Client: The target is GrlR, a negative regulator of type III secretion, from Hyphomicrobium. The site is mostly strands, with adjoining loops.

The target sequence, possibly a single domain, is: MLEDGLYGLRFVATDGDEPGASGGLAVLRSGTVLGSDPLGAVFTGTYEYDDGRELNRVRLRLDVPPDGVLVNGYAAGPHGATLHIAGAFPRASVDSAAYLQVAGSPISVEIRYLGPLPN

The starting nanobody is: EVQLVESGGGVVQPGGSLRLSCAASGFISLADIMSWVRQAPGKGPEWVSSILIGPGSTLYADSVKGRFTISRDNSKNTLYLQMNSLRPEDTALYYCAKENLPIKGGYDYSSQGTLVTVSS

Modelled complex:
Amino acid sequence: MLEDGLYGLRFVATDGDEPGASGGLAVLRSGTVLGSDPLGAVFTGTYEYDDGRELNRVRLRLDVPPDGVLVNGYAAGPHGATLHIAGAFPRASVDSAAYLQVAGSPISVEIRYLGPLPN
Amino acid sequence: EVQLVESGGGVVQPGGSLRLSCAASGFISLADIMSWVRQAPGKGPEWVSSILIGPGSTLYADSVKGRFTISRDNSKNTLYLQMNSLRPEDTALYYCAKENLPIKGGYDYSSQGTLVTVSS
């Protein structure tokens, strides 16, 4: 299951002929997620562990800045966009890939634990 | 829009085997989770097994671990449940479903169900 801490993220588009890739960081603390990518998109939300299925579940709000473009080609336009995303991945997916549906297209997310949060 | 049609149910003796199939029509995303769910007479739905479409990871309820195997044929968009060492308590209506993880809890698409009866 996901522990509180700092995580490195790598986003990879999984559709199309020329898939893109990007990085990001996330803080996980007490069931909440806050993160961003280098282009200014911000995601916030929750994570929890479904013990009955041994499955990590996340629910995110992704705020894309004006004129922002995601790795899957989604373009937010002149006013930006807010997207709602959810995903689930098995306990053994930490330090491995998970898949999230973003704006109608799946994005692969590689998740790497970087360390504990400061007090 | 997704439609799911299952098949393969029937009557089998204890210790026997059956293989259920679920044909999916419509788009199935790499972010989706497909599941088998069963409902025994007089009981609520019970999750049996799931496969995460993208990574291919499989999950099983404790009651079926070691006896059931979920799998998928990507080229045919078909989900399978191989059920071995069947017991009378496995008797139920079995259906396949696509999980609605983000919003509503549960499943956004499901099949009608196929009856599996394990009896002498």

Consultant: Structures and binding effects alike are computed here, not measured. Each step alters the parent sequence, meaning the best nanobody so far.

Client: What does E99→Q do?

Consultant: Predicted affinity decreases sharply. Binder E99 forms salt bridges with target R53 and R57, whereas the glutamine variant has no reliable pose. Glutamine is similar in size but neutral, so the charge probably matters.

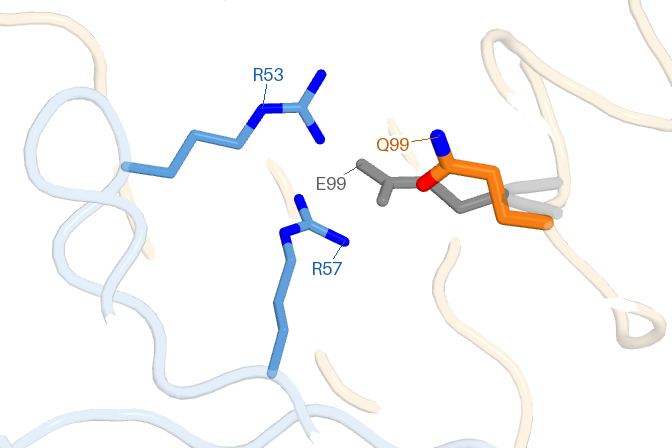
E99→Q overlaid on the earlier pose, with the old side chain gray, the new one orange, and target R53 and R57 blue. In every panel, a dashed line is a polar contact in that particular model; some don't hold up in repeat predictions, and the text doesn't count them.

Client: And S29→T?

Consultant: It is predicted to be neutral, so serine stays. Threonine keeps the hydrogen bond to target Q101 and adds packing against Q101 and P106, without evident benefit.

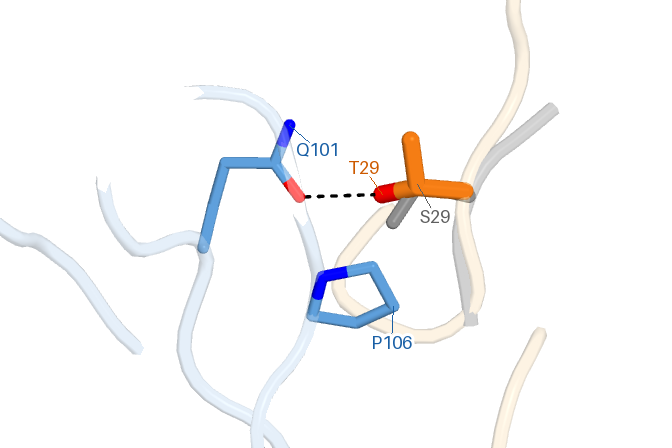
S29→T beside target Q101 and P106.

Client: How about G54→L?

Consultant: Predicted affinity is about the same, and glycine stays. Glycine only grazes target Y99, while leucine rests against Y99, L100 and P106. However, binder L30 and A31 lose Y99, and L30 loses P106, so gains and losses may cancel.

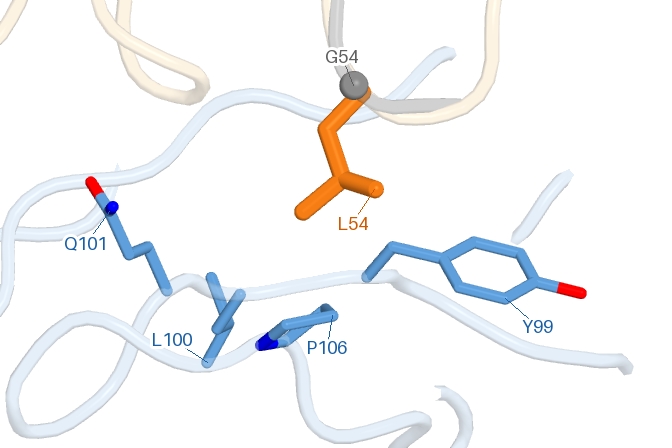
G54→L in the new pose, with target Y99, L100, Q101 and P106.

Client: What follows from P55→E?

Consultant: Predicted affinity increases, and this becomes the parent sequence. Proline lies against target Y99; glutamate instead meets target P90, which binder L52 releases, while binder L101 gains target A86. No salt bridge appears, so the benefit may come from the loop settling differently without the rigid proline.

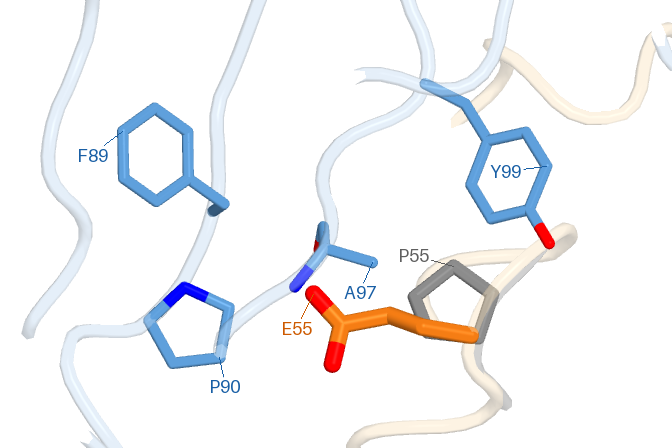
P55→E among target F89, P90, A97 and Y99.

Client: What about S29→Y?

Consultant: The modelled interface deteriorates badly. Tyrosine touches target Q101 but gives up serine's hydrogen bond to it, and binder K104 loses target D50. Since threonine is tolerated, the ring may be too bulky.

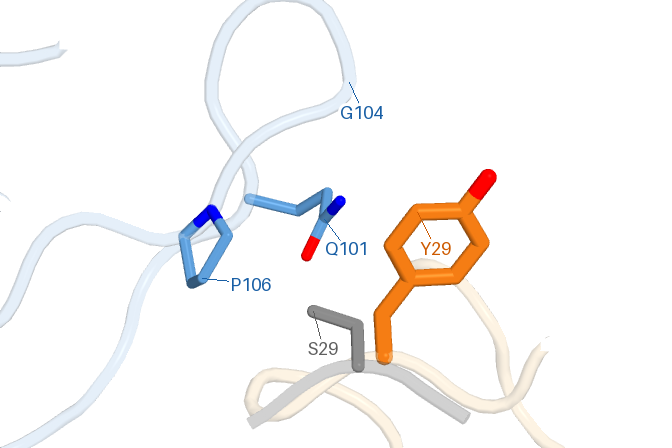
S29→Y near target Q101, G104 and P106.

Client: And I33→L?

Consultant: This change is predicted to be neutral and is not kept. Isoleucine skims target L55 and A88. Leucine packs against L55, but binder L52 loses that contact, suggesting an even trade.

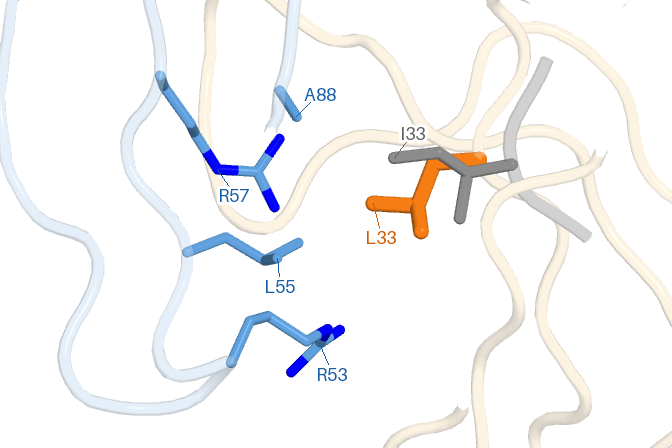
I33→L with target R53, L55, R57 and A88.

Client: How does L30→V fare?

Consultant: Predicted affinity is lower. Leucine reaches target T14, Y99 and P106, while the shorter valine misses T14. Reduced nonpolar reach may be the cost, despite a new salt bridge between binder K104 and target D50.

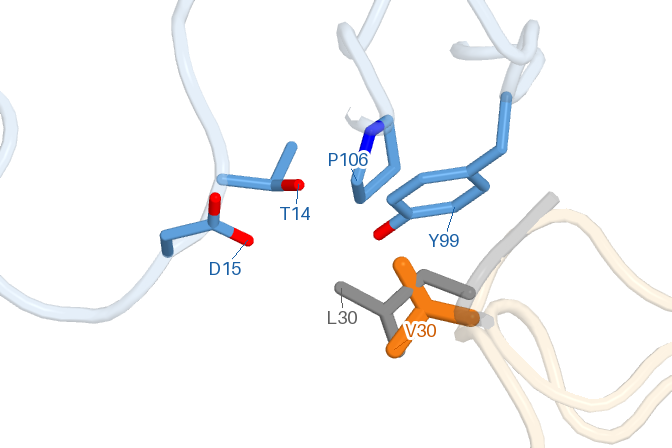
L30→V beside target T14, D15, Y99 and P106.

Client: What happens with G54→W?

Consultant: It is predicted to be strongly deleterious. Glycine's faint contact with target Y99 gives way to a complex with no dependable pose. Leucine is tolerated in the earlier step, so tryptophan's large, rigid ring may exceed the available room.

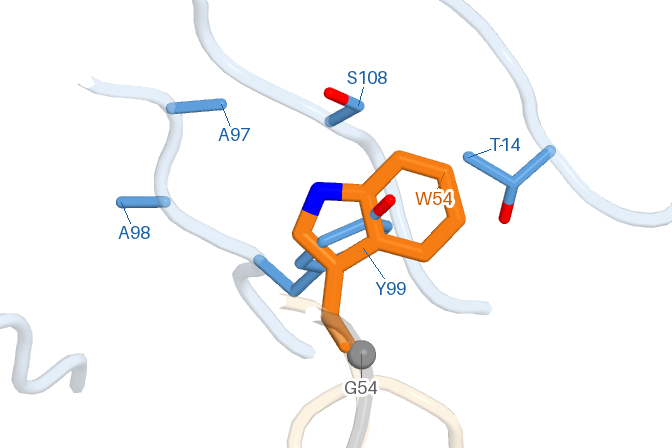
G54→W overlaid on the earlier pose, with target T14, A97, A98, Y99 and S108.

Client: And E55→T?

Consultant: Predicted affinity decreases, so glutamate stays. Threonine exchanges contact with target P90 for Y99, the residue that proline touches. Removing proline therefore seems insufficient here, and glutamate's length or charge may contribute.

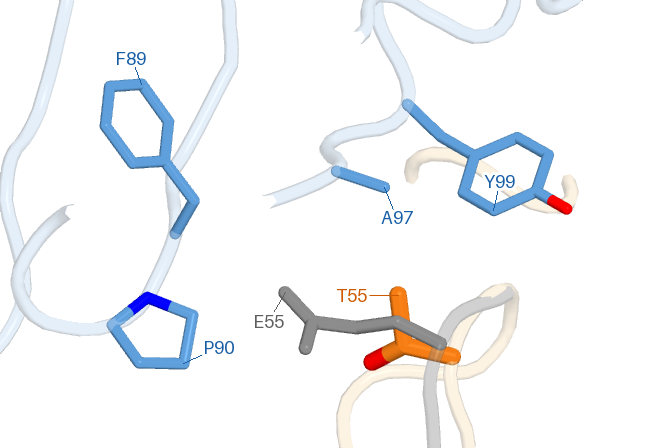
E55→T among target F89, P90, A97 and Y99.

Client: What does S29→G do?

Consultant: Predicted affinity holds roughly steady, and the parent sequence stands. The hydrogen bond to target Q101 disappears, while binder L52 regains target P90. That bond looks dispensable, which supports bulk as tyrosine's problem at this position.

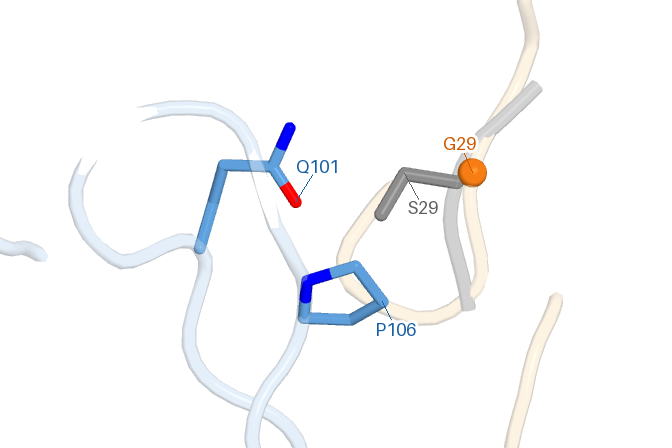
S29→G near target Q101 and P106.

Client: How about A31→Q?

Consultant: The modelled interface deteriorates severely. Alanine nestles against target Y99, L100 and Q101, but the glutamine variant cannot be placed with confidence. A space suited to a methyl group probably cannot take a long polar side chain.

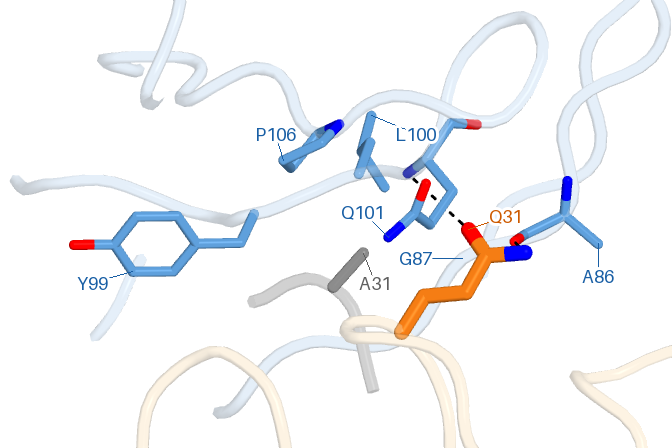
A31→Q with target A86, Y99, L100 and Q101.

Client: And I33→W?

Consultant: Predicted affinity is far lower, and the pose is uncertain. Isoleucine's light contact with target L55 and A88 might suggest spare room, but apparently there is enough only for something like leucine.

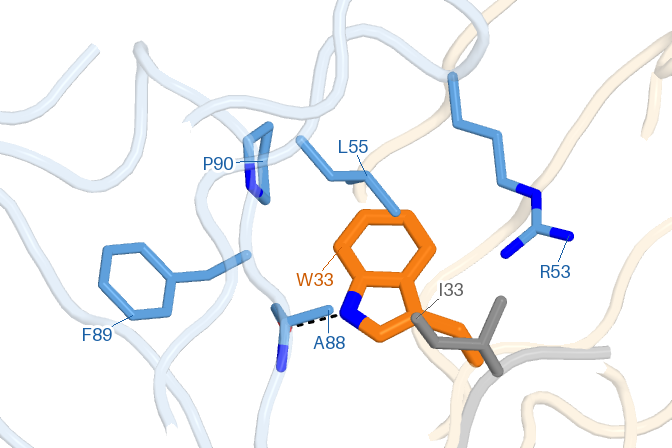
I33→W among target R53, L55, A88, F89 and P90.

Client: What comes of Y107→E?

Consultant: Predicted affinity decreases steeply. In the parent sequence, tyrosine only brushes target R53. Glutamate finds no lasting partner, and binder K104 loses target D50. These modest differences do not explain so large a drop.

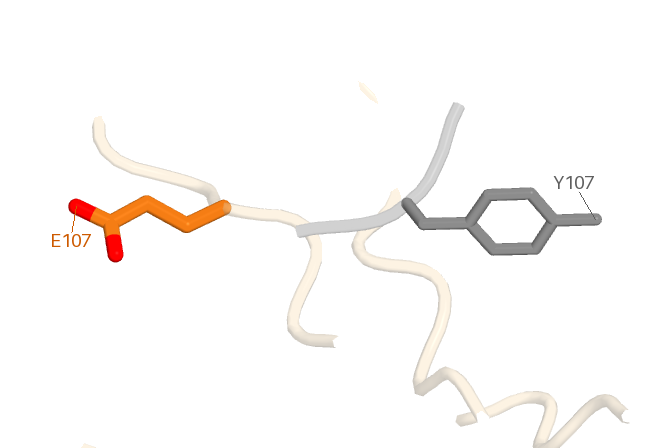
Y107→E in the new pose, with no target residue near enough to draw.

Client: What about L59→D?

Consultant: It is predicted to be highly deleterious. Binder L59 lies against target L55, and with aspartate no trustworthy pose emerges. Placing a charge against that nonpolar side chain is probably costly, because it must shed water.

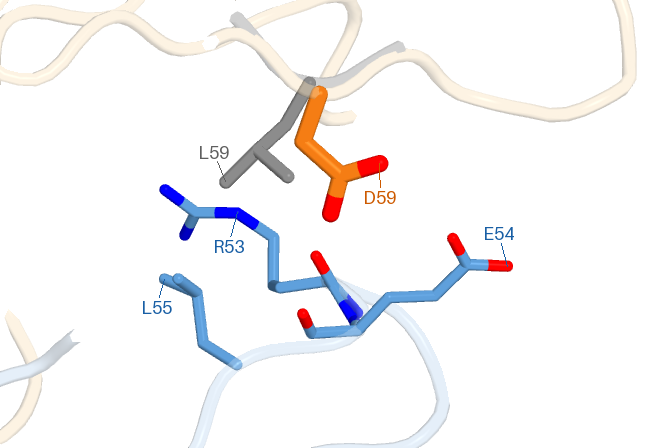
L59→D overlaid on the earlier pose, with target R53, E54 and L55.

Client: How does A31→Y fare?

Consultant: Predicted affinity is much lower. Tyrosine loses alanine's packing against target Y99, L100 and Q101, only skimming A86 and Q101. Neighbouring binder L30 also shifts from target Y99 and P106 to Q101, as though the ring displaces the loop.

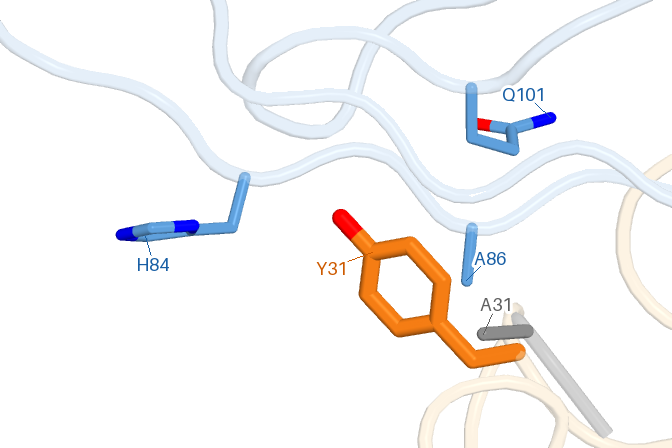
A31→Y in the new pose, with target H84, A86 and Q101.

Client: And A31→S?

Consultant: The modelled interface deteriorates greatly. Serine forfeits alanine's contacts and merely grazes target A86, while binder L30 again leaves target Y99 and P106. Serine is small, so bulk cannot be the whole story: this position seems to need a side chain both small and nonpolar.

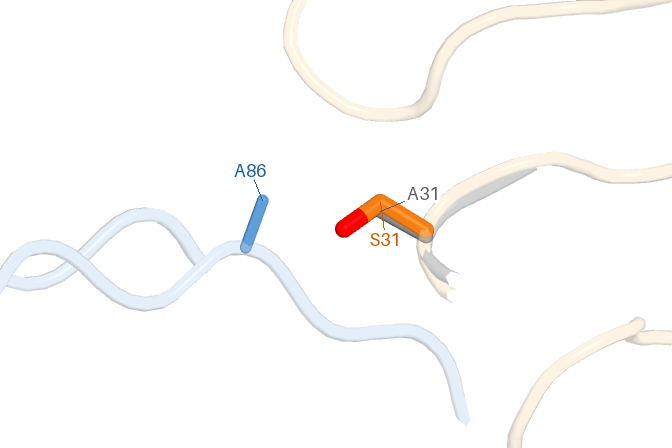
A31→S in the new pose, with target A86.

Client: What does P102→Y do?

Consultant: The modelled interface improves, and Y102 joins E55 in the parent sequence. Proline touches target A86. Tyrosine packs along target H84, I85 and A86 and hydrogen-bonds to the backbone of H84 and I85, while its own backbone bonds to target R59. Either the ring or the freer backbone could be responsible.

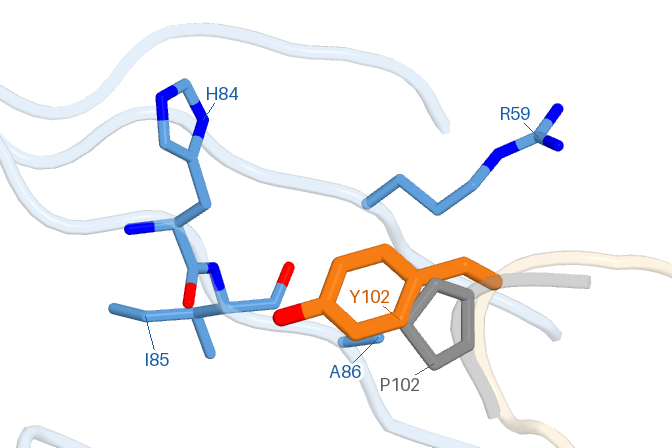
P102→Y beside target R59, H84, I85 and A86.

Client: How about S50→R?

Consultant: Predicted affinity is higher, and the change is carried forward. Serine hardly reaches target R53, whereas arginine hydrogen-bonds to its backbone and lies along target R53 and L55. Binder I33 gains packing against target L55 and A88, and binder E55 bonds to the backbone of target Y99. Some contacts go, including binder L30 with target T14 and binder L59 with target L55. Arginine's reach and hydrogen bonding seem to outweigh having a positive neighbour.

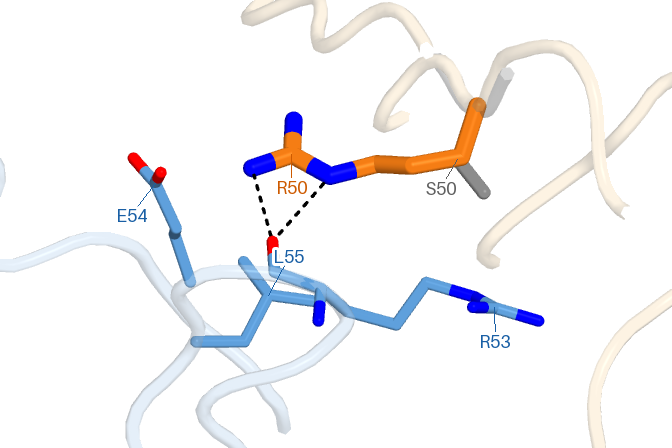
S50→R with target R53, E54 and L55.

Client: And Y102→G?

Consultant: This step is predicted to be neutral, so tyrosine stays. Glycine loses the packing against target R59 and A86 and the backbone bond to R59, but the backbone of binder L101 now bonds to target R57. The earlier gain may therefore owe more to removing proline than to adding a ring.

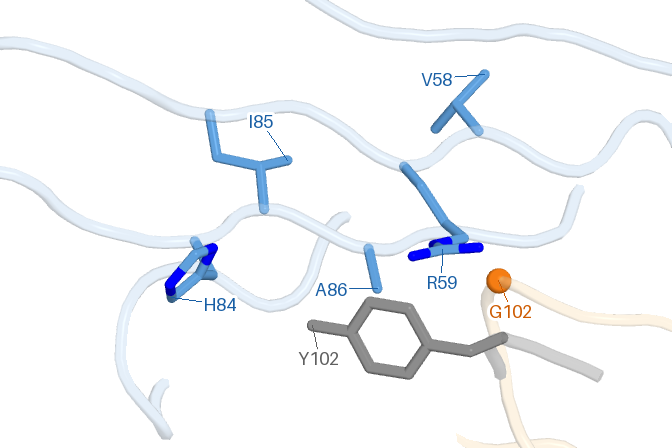
Y102→G near target V58, R59, H84, I85 and A86.

Client: Which design is best overall?

Consultant: The one combining P55→E, P102→Y and S50→R. Its predicted affinity is far higher than the starting nanobody's, and its interface is modelled with confidence.

Its sequence is: EVQLVESGGGVVQPGGSLRLSCAASGFISLADIMSWVRQAPGKGPEWVSRILIGEGSTLYADSVKGRFTISRDNSKNTLYLQMNSLRPEDTALYYCAKENLYIKGGYDYSSQGTLVTVSS

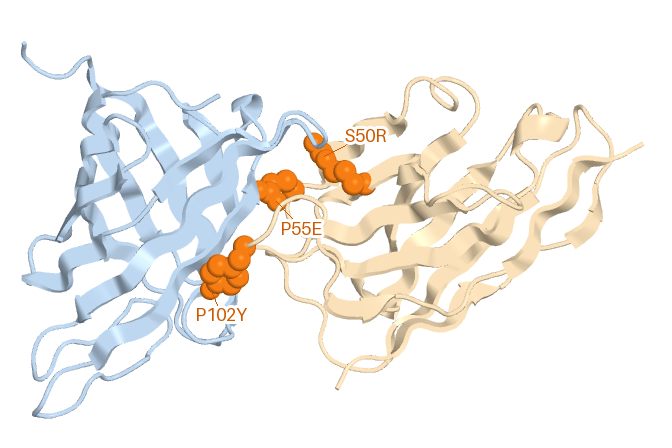
The final complex, with the target pale blue, the binder pale orange and the changed side chains as orange spheres.

Client: What does this target want from a binder?

Consultant: The predictions favor an acidic residue at binder position 99, facing target R53 and R57, and a close nonpolar fit from binder L30 and A31 against the patch formed by target Y99, L100, Q101 and P106. Around target L55, they favor medium-sized hydrophobic residues such as binder I33 and L52, with the long R50 reaching the backbone of target R53.

Elsewhere on the binder, they prefer glutamate to proline or threonine at 55, and tyrosine to proline at 102, where glycine does about as well as tyrosine. They argue against large aromatic rings at 29, 33 and 54, a larger or polar residue at 31, shortening L30, neutralizing E99, and putting acidic residues in place of L59 or Y107.